Client: Which surface of the target, the glycerol operon regulatory protein, does my binder cover?

The target sequence: MGTSSDVPALRRGLAVLQLLATRAGPVTAGALARELGLPRSSTYHLLAELVAAGFVTHLPEERRYGLGLAAFELGSAYLRHDPLERLARPVLRSLIARTGHTAHLGILHGRETLYLLREQAPHPHATVVTDVGVRLPAQLPASGRAMLGLLPAAQVRALFPSRESFVNRTGRGPVHLPDLRRLLTAGRQRGWAVEDGYVTSGFASVAAPVADHTGHPIAAISTTFRHECEPECDETWPDLATETLRAAAELSARIGGTASPPPRTGESPVPDRRERGTRGSRTGDSRG

The starting binder: MSREERRRKFRELERLREEFKRLVQSGAPEEEIMRVFERAIRVASELDEYAAQELLHFAMYYARDNPELKERIHKAFLREMVRRERERR

The two are predicted to dock like this:
């Protein structure tokens, strides 16, 4: 039996939260007790404390318990402290200053894109709804496909094993693996991913992946803008893509220069455009 | 659901999100705001779980300065998840 060096009530409360996090929605106290192997009386005591703390919400009419608002806000606070988010924020601010359009930073988690950062350009009546903490099916947004395009084909197939893997939101976008593979091949050949109304009708985006030194995708930067065409057009937006690719390269440089311990000797040079495009003091921040 | 029906529901969701934003920004009565949110979450949950999650984040952003409204939005979201689960049975 655990003793004084153990905090079983805390451990069990965390287990309740972890179980709720794996469920599609609120569950009954009986289901929680069974799944956790706890007596009903202990389960109700744990739930009462978690409800009082705001981490669980009780729906008395439905006789169910779900994650509470405090859990939502805890996750949001965590995302604000993500080191990648901090490195990317000035990069995205520069990007939106150059393009006038909303930009996002996303990462790949399984077959979903998780958005870590949004920098929003001011536009009358423009509403880009994808925000920090939103998850999207990775095959739909340009950012997701920018990252999927860097994965081995076998890994992409493992992430999307059947037609049921392909969520459709607007009536546009890939509906099976051959569709996805064609889009990924086109994006690799073009050099950036595009998406036209797959996520939200009336909006399009371009995206560039950020990869580590092994070619593994660690993030994507995307630019989102209003665009409407019917039938679906062949636009690829190379001017916006150029700016988005520059932002992705800048983030890659910041990750290599600021996220890692300083190299002992010789470091990889920055891109060789310094003789033309970079007159400023920006080759490294310090002039040391 | 057909592609045509999904497109119509998505456009309806877009309109409801804009109405929600407008009502919150104008300081409309909370009951009016909640009626719009409840319609919106119903439409979003019928589309998919990603649409519902997206709507929740959208609504939380615009309600960020109103703790009571945030709580009402959160509870309405959870109730819709229960309703959706029961409908699948």
């Amino acid at each position: 039996m655990g003793t004084s060096s153990d905090v079983p009530a805390l451990r069990r409360g965390l287990a309740v939260l972890q179980l709720l996090a794996t469920r599609a929605g609120p569950v009954t106290a009986g289901a929680l007790a069974r799944e956790l192997g706890l007596p009903r009386s202990s389960t109700y005591h744990l739930l009462a404390e978690l409800v009082a703390a705001g981490f669980v919400t009780h729906l008395p009419e439905e006789r169910r318990y779900g994650l509470g608002l405090a859990a939502f806000e805890l996750g949001s606070a965590y995302l604000r402290h993500d080191p990648l988010e901090r490195l990317a924020r000035p990069v995205l601010r520069s990007l939106i200053a150059r393009t006038g359009h909303t930009a996002h930073l996303g990462i790949l988690h399984g077959r979903e894109t998780l958005y870590l950062l949004r920098e929003q350009a001011p536009h009358p009546h423009a509403t880009v709804v994808t925000d920090v903490g939103v998850r999207l099916p990775a095959q739909l947004p340009a950012s997701g496909r920018a990252m999927l395009g860097l994965l081995p084909a076998a890994q992409v197939r493992a992430l999307f094993p059947s037609r049921e893997s392909f969520v459709n939101r607007t009536g546009r976008g890939p509906v099976h693996l051959p569709d996805l593979r064609r889009l990924l091949t086109a994006g690799r050949q073009r050099g950036w991913a595009v998406e036209d109304g797959y996520v939200t009708s009336g909006f399009a985006s371009v995206a560039a992946p950020v990869a580590d030194h092994t070619g593994h995708p660690i993030a994507a930067i995307s630019t989102t803008f209003r665009h409407e065409c019917e039938p679906e057009c062949d636009e690829t937006w190379p001017d916006l893509a150029t700016e988005t690719l520059r932002a992705a390269a800048e983030l890659s440089a910041r990750i290599g220069g600021t996220a890692s311990p300083p190299p002992r000797t010789g470091e990889s040079p920055v891109p060789d455009r310094r003789e033309r495009g970079t007159r400023g003091s920006r080759t490294g921040d310090s002039r040391g | 659901m057909s592609r045509e029906e999904r497109r119509r529901k998505f456009r309806e969701l877009e309109r409801l999100r804009e109405e929600f934003k407008r009502l919150v920004q104008s300081g409309a009565p909370e009951e009016e705001i909640m009626r719009v949110f409840e319609r919106a979450i119903r439409v979003a949950s019928e589309l998919d779980e990603y649409a519902a999650q997206e709507l929740l984040h959208f609504a939380m952003y615009y309600a960020r300065d109103n703790p009571e409204l945030k709580e009402r939005i959160h509870k309405a979201f959870l109730r819709e998840m229960v309703r959706r689960e029961r409908e699948r049975r």

Consultant: Binder helix 1 lies along target loops bearing T127, R169 and T200. Helix 3 covers the target's V134 to P137 strand and reaches its F72, while helix 4 runs from target L69 toward R64. All structures and binding effects here are computed, and would need experiments to confirm them.

Client: In which direction does D48N/F58W push binding?

Consultant: Downward, by prediction. Binder loop residue 48 loses its charge and most of its contact with target R169. In helix 3, W58 keeps target T127 but loses V129. Either mutation could be responsible, and the starting design remains the incumbent, our best so far.

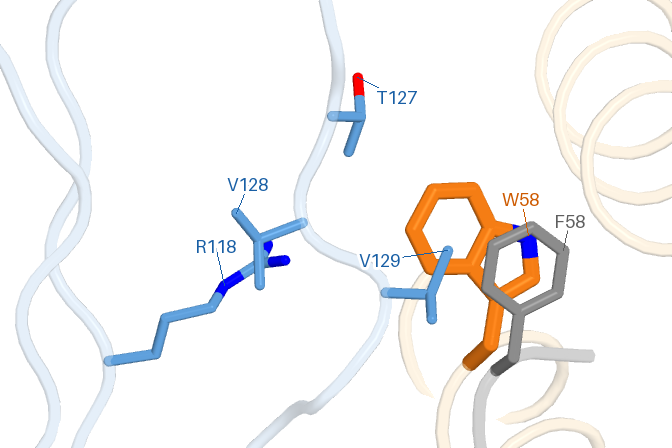
F58W, with the old side chain gray, the new one orange, and target R118, T127, V128 and V129 blue. The close-ups each come from a single predicted structure, whose polar contacts are dashed; the text goes by what most predictions agree on, which may be fewer bonds.

Client: If F10Y were the only difference from the incumbent, would binding remain the same?

Consultant: Yes, about the same is expected. In helix 1, F10 rests against target T170, T200 and S201. Tyrosine trades that for a hydrogen bond to target R169, apparently an even exchange. F10 stays.

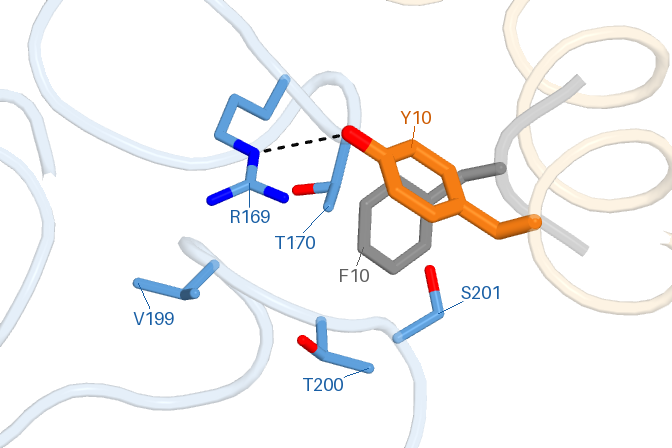
F10Y with target R169, T170, V199, T200 and S201.

Client: How would R3L/R86Y change the interaction with the target?

Consultant: It likely wouldn't, the predictions say. L3 in helix 1 settles against target G171, which arginine only grazed. In helix 4, Y86 removes a positive charge near target R64 but forfeits a hydrogen bond to the target's E62 backbone. Neither is kept.

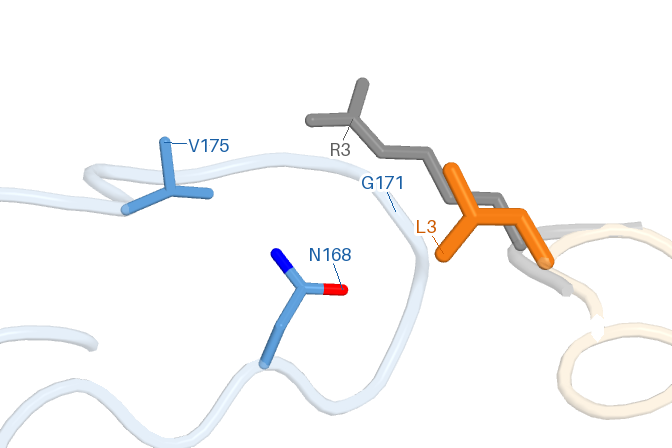
R3L with target N168, G171 and V175.

Client: Does H74W sacrifice binding strength?

Consultant: No, predicted strength improves. In helix 4, histidine hydrogen-bonds to the backbone of target L67 and touches G68 and L69. Tryptophan preserves all that and also lies against target L67 and F72. Its larger ring probably buries more of this hydrophobic patch while still offering an NH donor. H74W joins the incumbent.

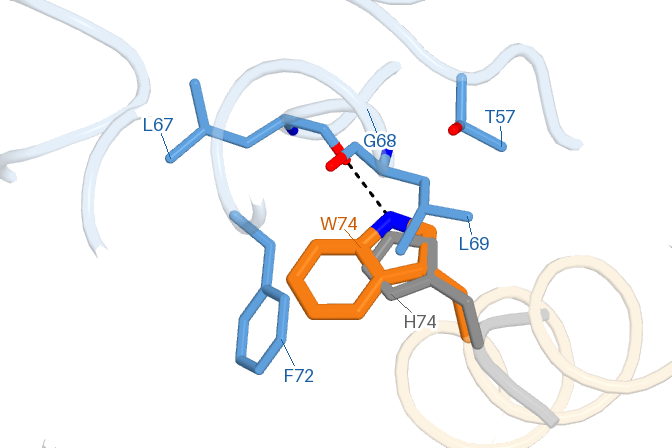
H74W with target T57, L67, G68, L69 and F72.

Client: Comment on whether A51K favours or disfavours binding.

Consultant: It is predicted to disfavour binding. The small helix 3 alanine hardly reaches target R169. Lysine gains a hydrogen bond to target T200 but brings a positive charge beside that arginine, and binder Q53 loses its hold on target V134 and R135. Repulsion is a plausible cause, and A51 stays.

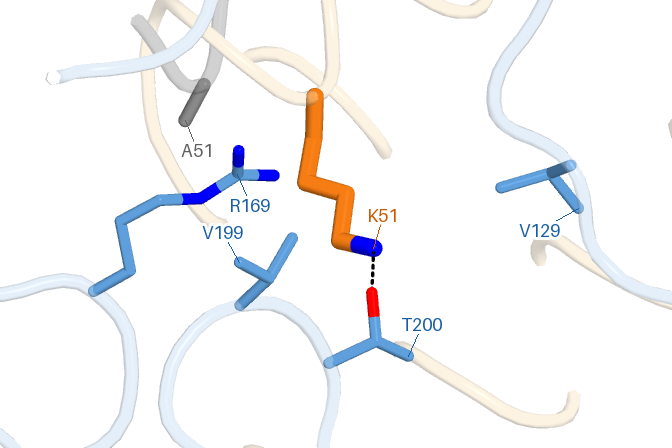
A51K with target V129, R169, V199 and T200.

Client: Is E14K/L56I an upgrade?

Consultant: No, more of a predicted sidegrade. Position 14 in helix 1 goes from skimming target T200 to skimming S201 and F203. In helix 3, isoleucine loses leucine's contact with target F72, at no evident net cost. The incumbent stands.

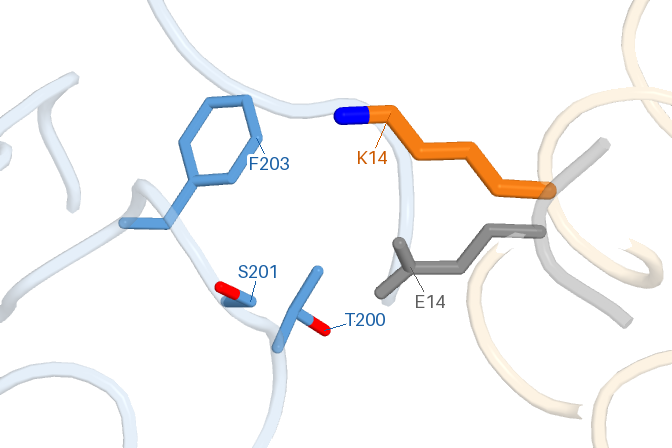
E14K with target T200, S201 and F203.

Client: Which way does Q53S/F58W push binding?

Consultant: Downward, as modelled. Q53 in helix 3 lies along target V134 and R135 and hydrogen-bonds to the R135 backbone, which serine seems too short to do. W58 gains contact with target V129, where phenylalanine had no steady partner. Losing the glutamine may matter, but both variants containing W58 fare worse. Neither mutation is kept.

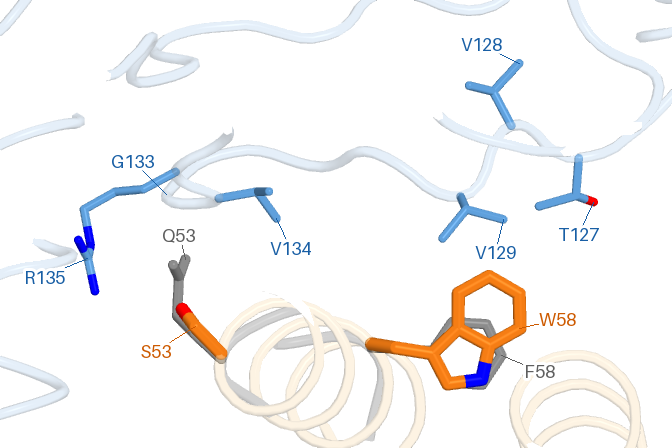
Q53S/F58W with target T127 to V129 and G133 to R135.

Client: With R6I/Y61R as the only difference, would binding remain the same?

Consultant: No, it is predicted to increase. In helix 1, position 6 exchanges a hydrogen bond to the target's N168 backbone for isoleucine packing against T170. In helix 3, Y61 only brushed target D131, whereas arginine forms a salt bridge with it and leans on target R118 despite their like charges. Either could supply the gain, and both join the incumbent.

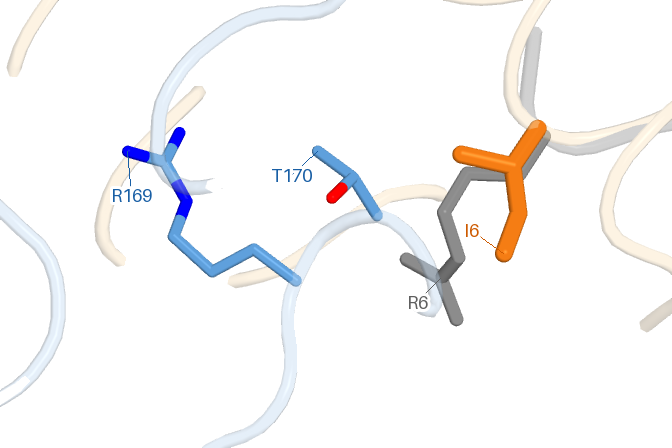
R6I with target R169 and T170, the old binder laid onto the new pose.

Client: How would R7K change the interaction?

Consultant: Little change is expected. Either side chain reaches from helix 1 to form a salt bridge with target E230, so the two positive groups look interchangeable here. R7 stays.

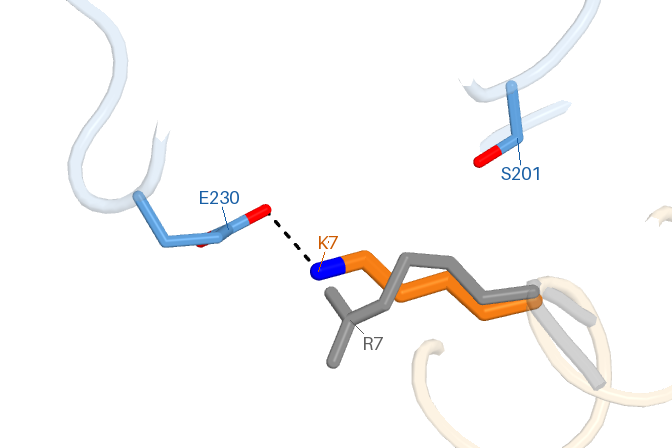
R7K with target S201 and E230.

Client: Does R17W/D48Y sacrifice binding strength?

Consultant: Yes, a great deal of predicted strength. Helix 1 position 17 shifts its contact from target V129 to V128. Y48 still touches target R169 and hydrogen-bonds to it, but aspartate's salt bridge is gone. Binder E18 also loses its hydrogen bond to target T127. The missing charge pair may contribute, though the bulky tryptophan could too. The incumbent holds.

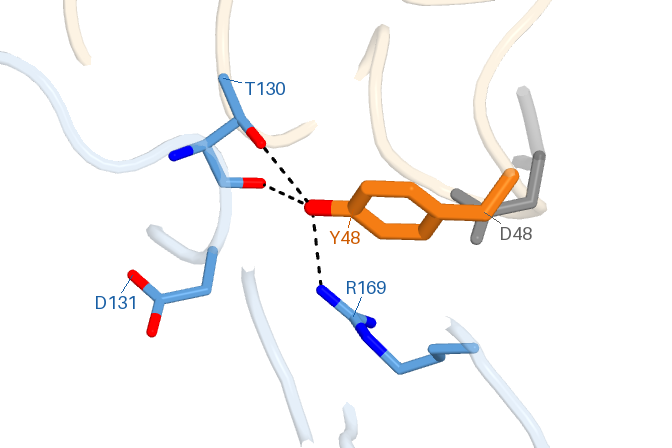
D48Y with target T130, D131 and R169.

Client: Does A51K/M81Q favour or disfavour binding?

Consultant: It disfavours binding in the predictions. K51 hydrogen-bonds to target T200 and the V199 backbone, yet presses against the positive R169 that alanine scarcely met. In helix 4, M81 only grazed target P26, while glutamine contacts G25 and P26 and bonds to the A24 backbone. The added hydrogen bonds don't save the pair, which is dropped.

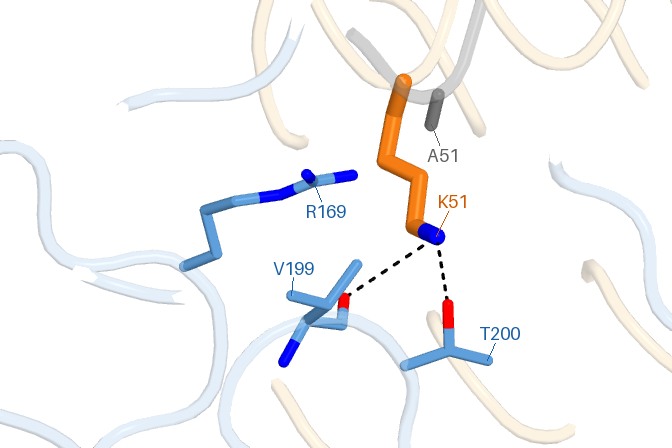
A51K with target R169, V199 and T200.

Client: Would H57S/R61Y be an upgrade?

Consultant: No, a computed downgrade. H57 in helix 3 nestles against target F72, G133 and V134, whereas serine makes only glancing contacts. Restoring Y61 gives up the salt bridge to target D131 and the contact with R118. Both losses are plausible causes, and the incumbent is unchanged.

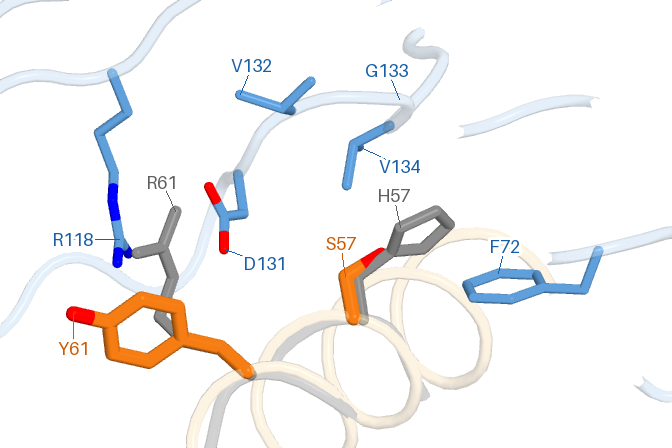
H57S/R61Y with target F72, R118 and D131 to V134.

Client: In which direction does R7K/K75R push binding?

Consultant: Nowhere; predicted binding stays about level. K7 again preserves the salt bridge to target E230. In helix 4, R75 keeps lysine's contact with target T57 and adds a hydrogen bond to the target's H58 backbone, without noticeable benefit. Neither is adopted.

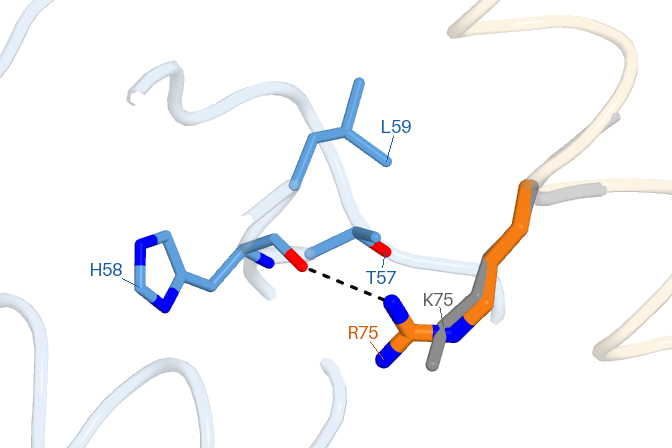
K75R with target T57, H58 and L59.

Client: If A51K alone were added to the present incumbent, would binding remain the same?

Consultant: No, it is expected to decrease. Lysine again bonds to target T200 and crowds R169, which alanine leaves almost untouched. Binder Q53 keeps its contacts this time, so the like charge beside R169 is the more consistent explanation. A51 stays.

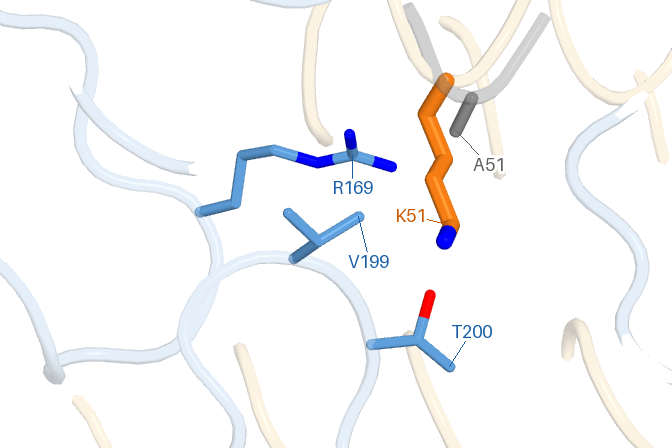
A51K with target R169, V199 and T200.

Client: What would F10W do to the interaction?

Consultant: Probably little, by prediction. Tryptophan retains phenylalanine's contacts with target T170 and S201 and loses T200, while touching R169 and hydrogen-bonding to its backbone. The site seems to accept different aromatic rings about equally, and F10 remains.

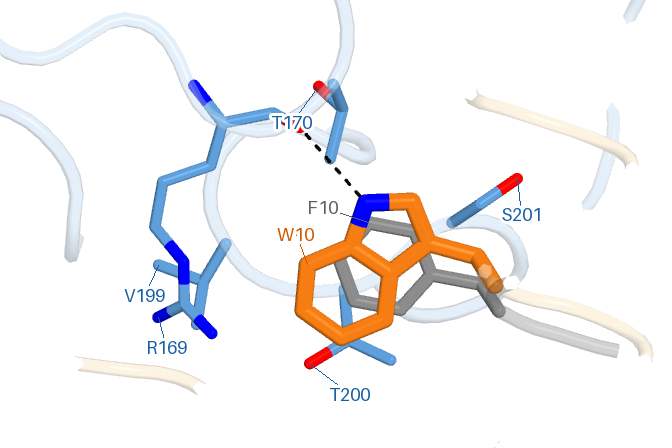
F10W with target R169, T170, V199, T200 and S201.

Client: Is binding strength sacrificed with F10R/K70H?

Consultant: Yes, the predicted loss is large. R10 abandons the ring's contacts with target T170, T200 and S201 and puts a positive charge near R169. Binder I6 also loses target T170. In helix 4, H70 touches target L69 but lacks lysine's salt bridge to E73. The blame can't be divided, and neither mutation is kept.

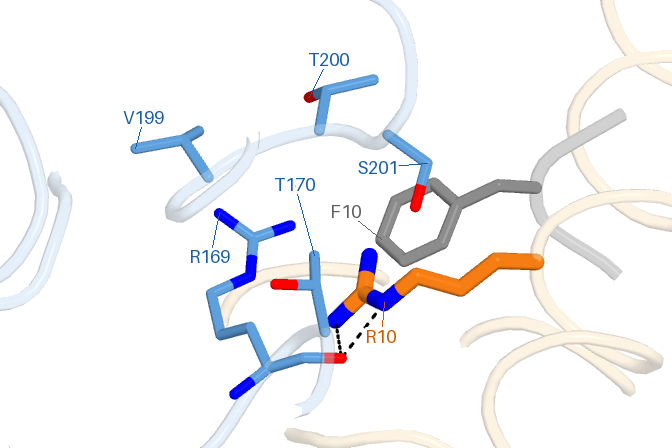
F10R with target R169, T170, V199, T200 and S201.

Client: Which design is best overall?

Consultant: The incumbent carrying R6I/Y61R/H74W, which is predicted to bind far better than the start, with a confidently modelled interface.

Its sequence: MSREEIRRKFRELERLREEFKRLVQSGAPEEEIMRVFERAIRVASELDEYAAQELLHFAMRYARDNPELKERIWKAFLREMVRRERERR

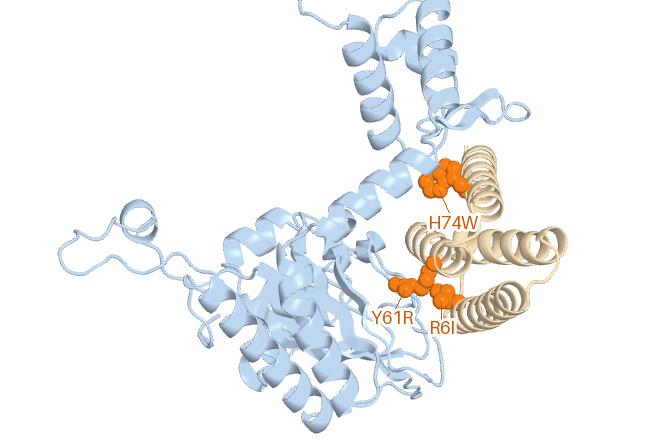
The final complex, target pale blue and binder pale orange, with side chains that differ from the start as orange spheres.

Client: What does this target want from a binder?

Consultant: The predictions favour a large ring with a hydrogen-bond donor at binder position 74, covering target L67, L69 and F72. That is the one gain traced to a single mutation. They also favour hydrophobic I6 against target T170 together with positive R61 at target D131.

Along the target's V134 strand, binder Y50, Q53 and H57 carry the interface, and variants shortening either of the last two to serine fare worse, though always with a second mutation. Position 10 accepts any of the aromatics tried, and position 7 either arginine or lysine. Binder K70 supplies a positive partner for target E73.

Around target R169, the predictions favour keeping the binder's acidic D48 and E54 and its small A51. Avoid lysine at 51, and be wary of arginine at 10 or tryptophan at 17 or 58, which appear only in losing pairs. An extra hydrogen bond alone is no assurance of stronger predicted binding.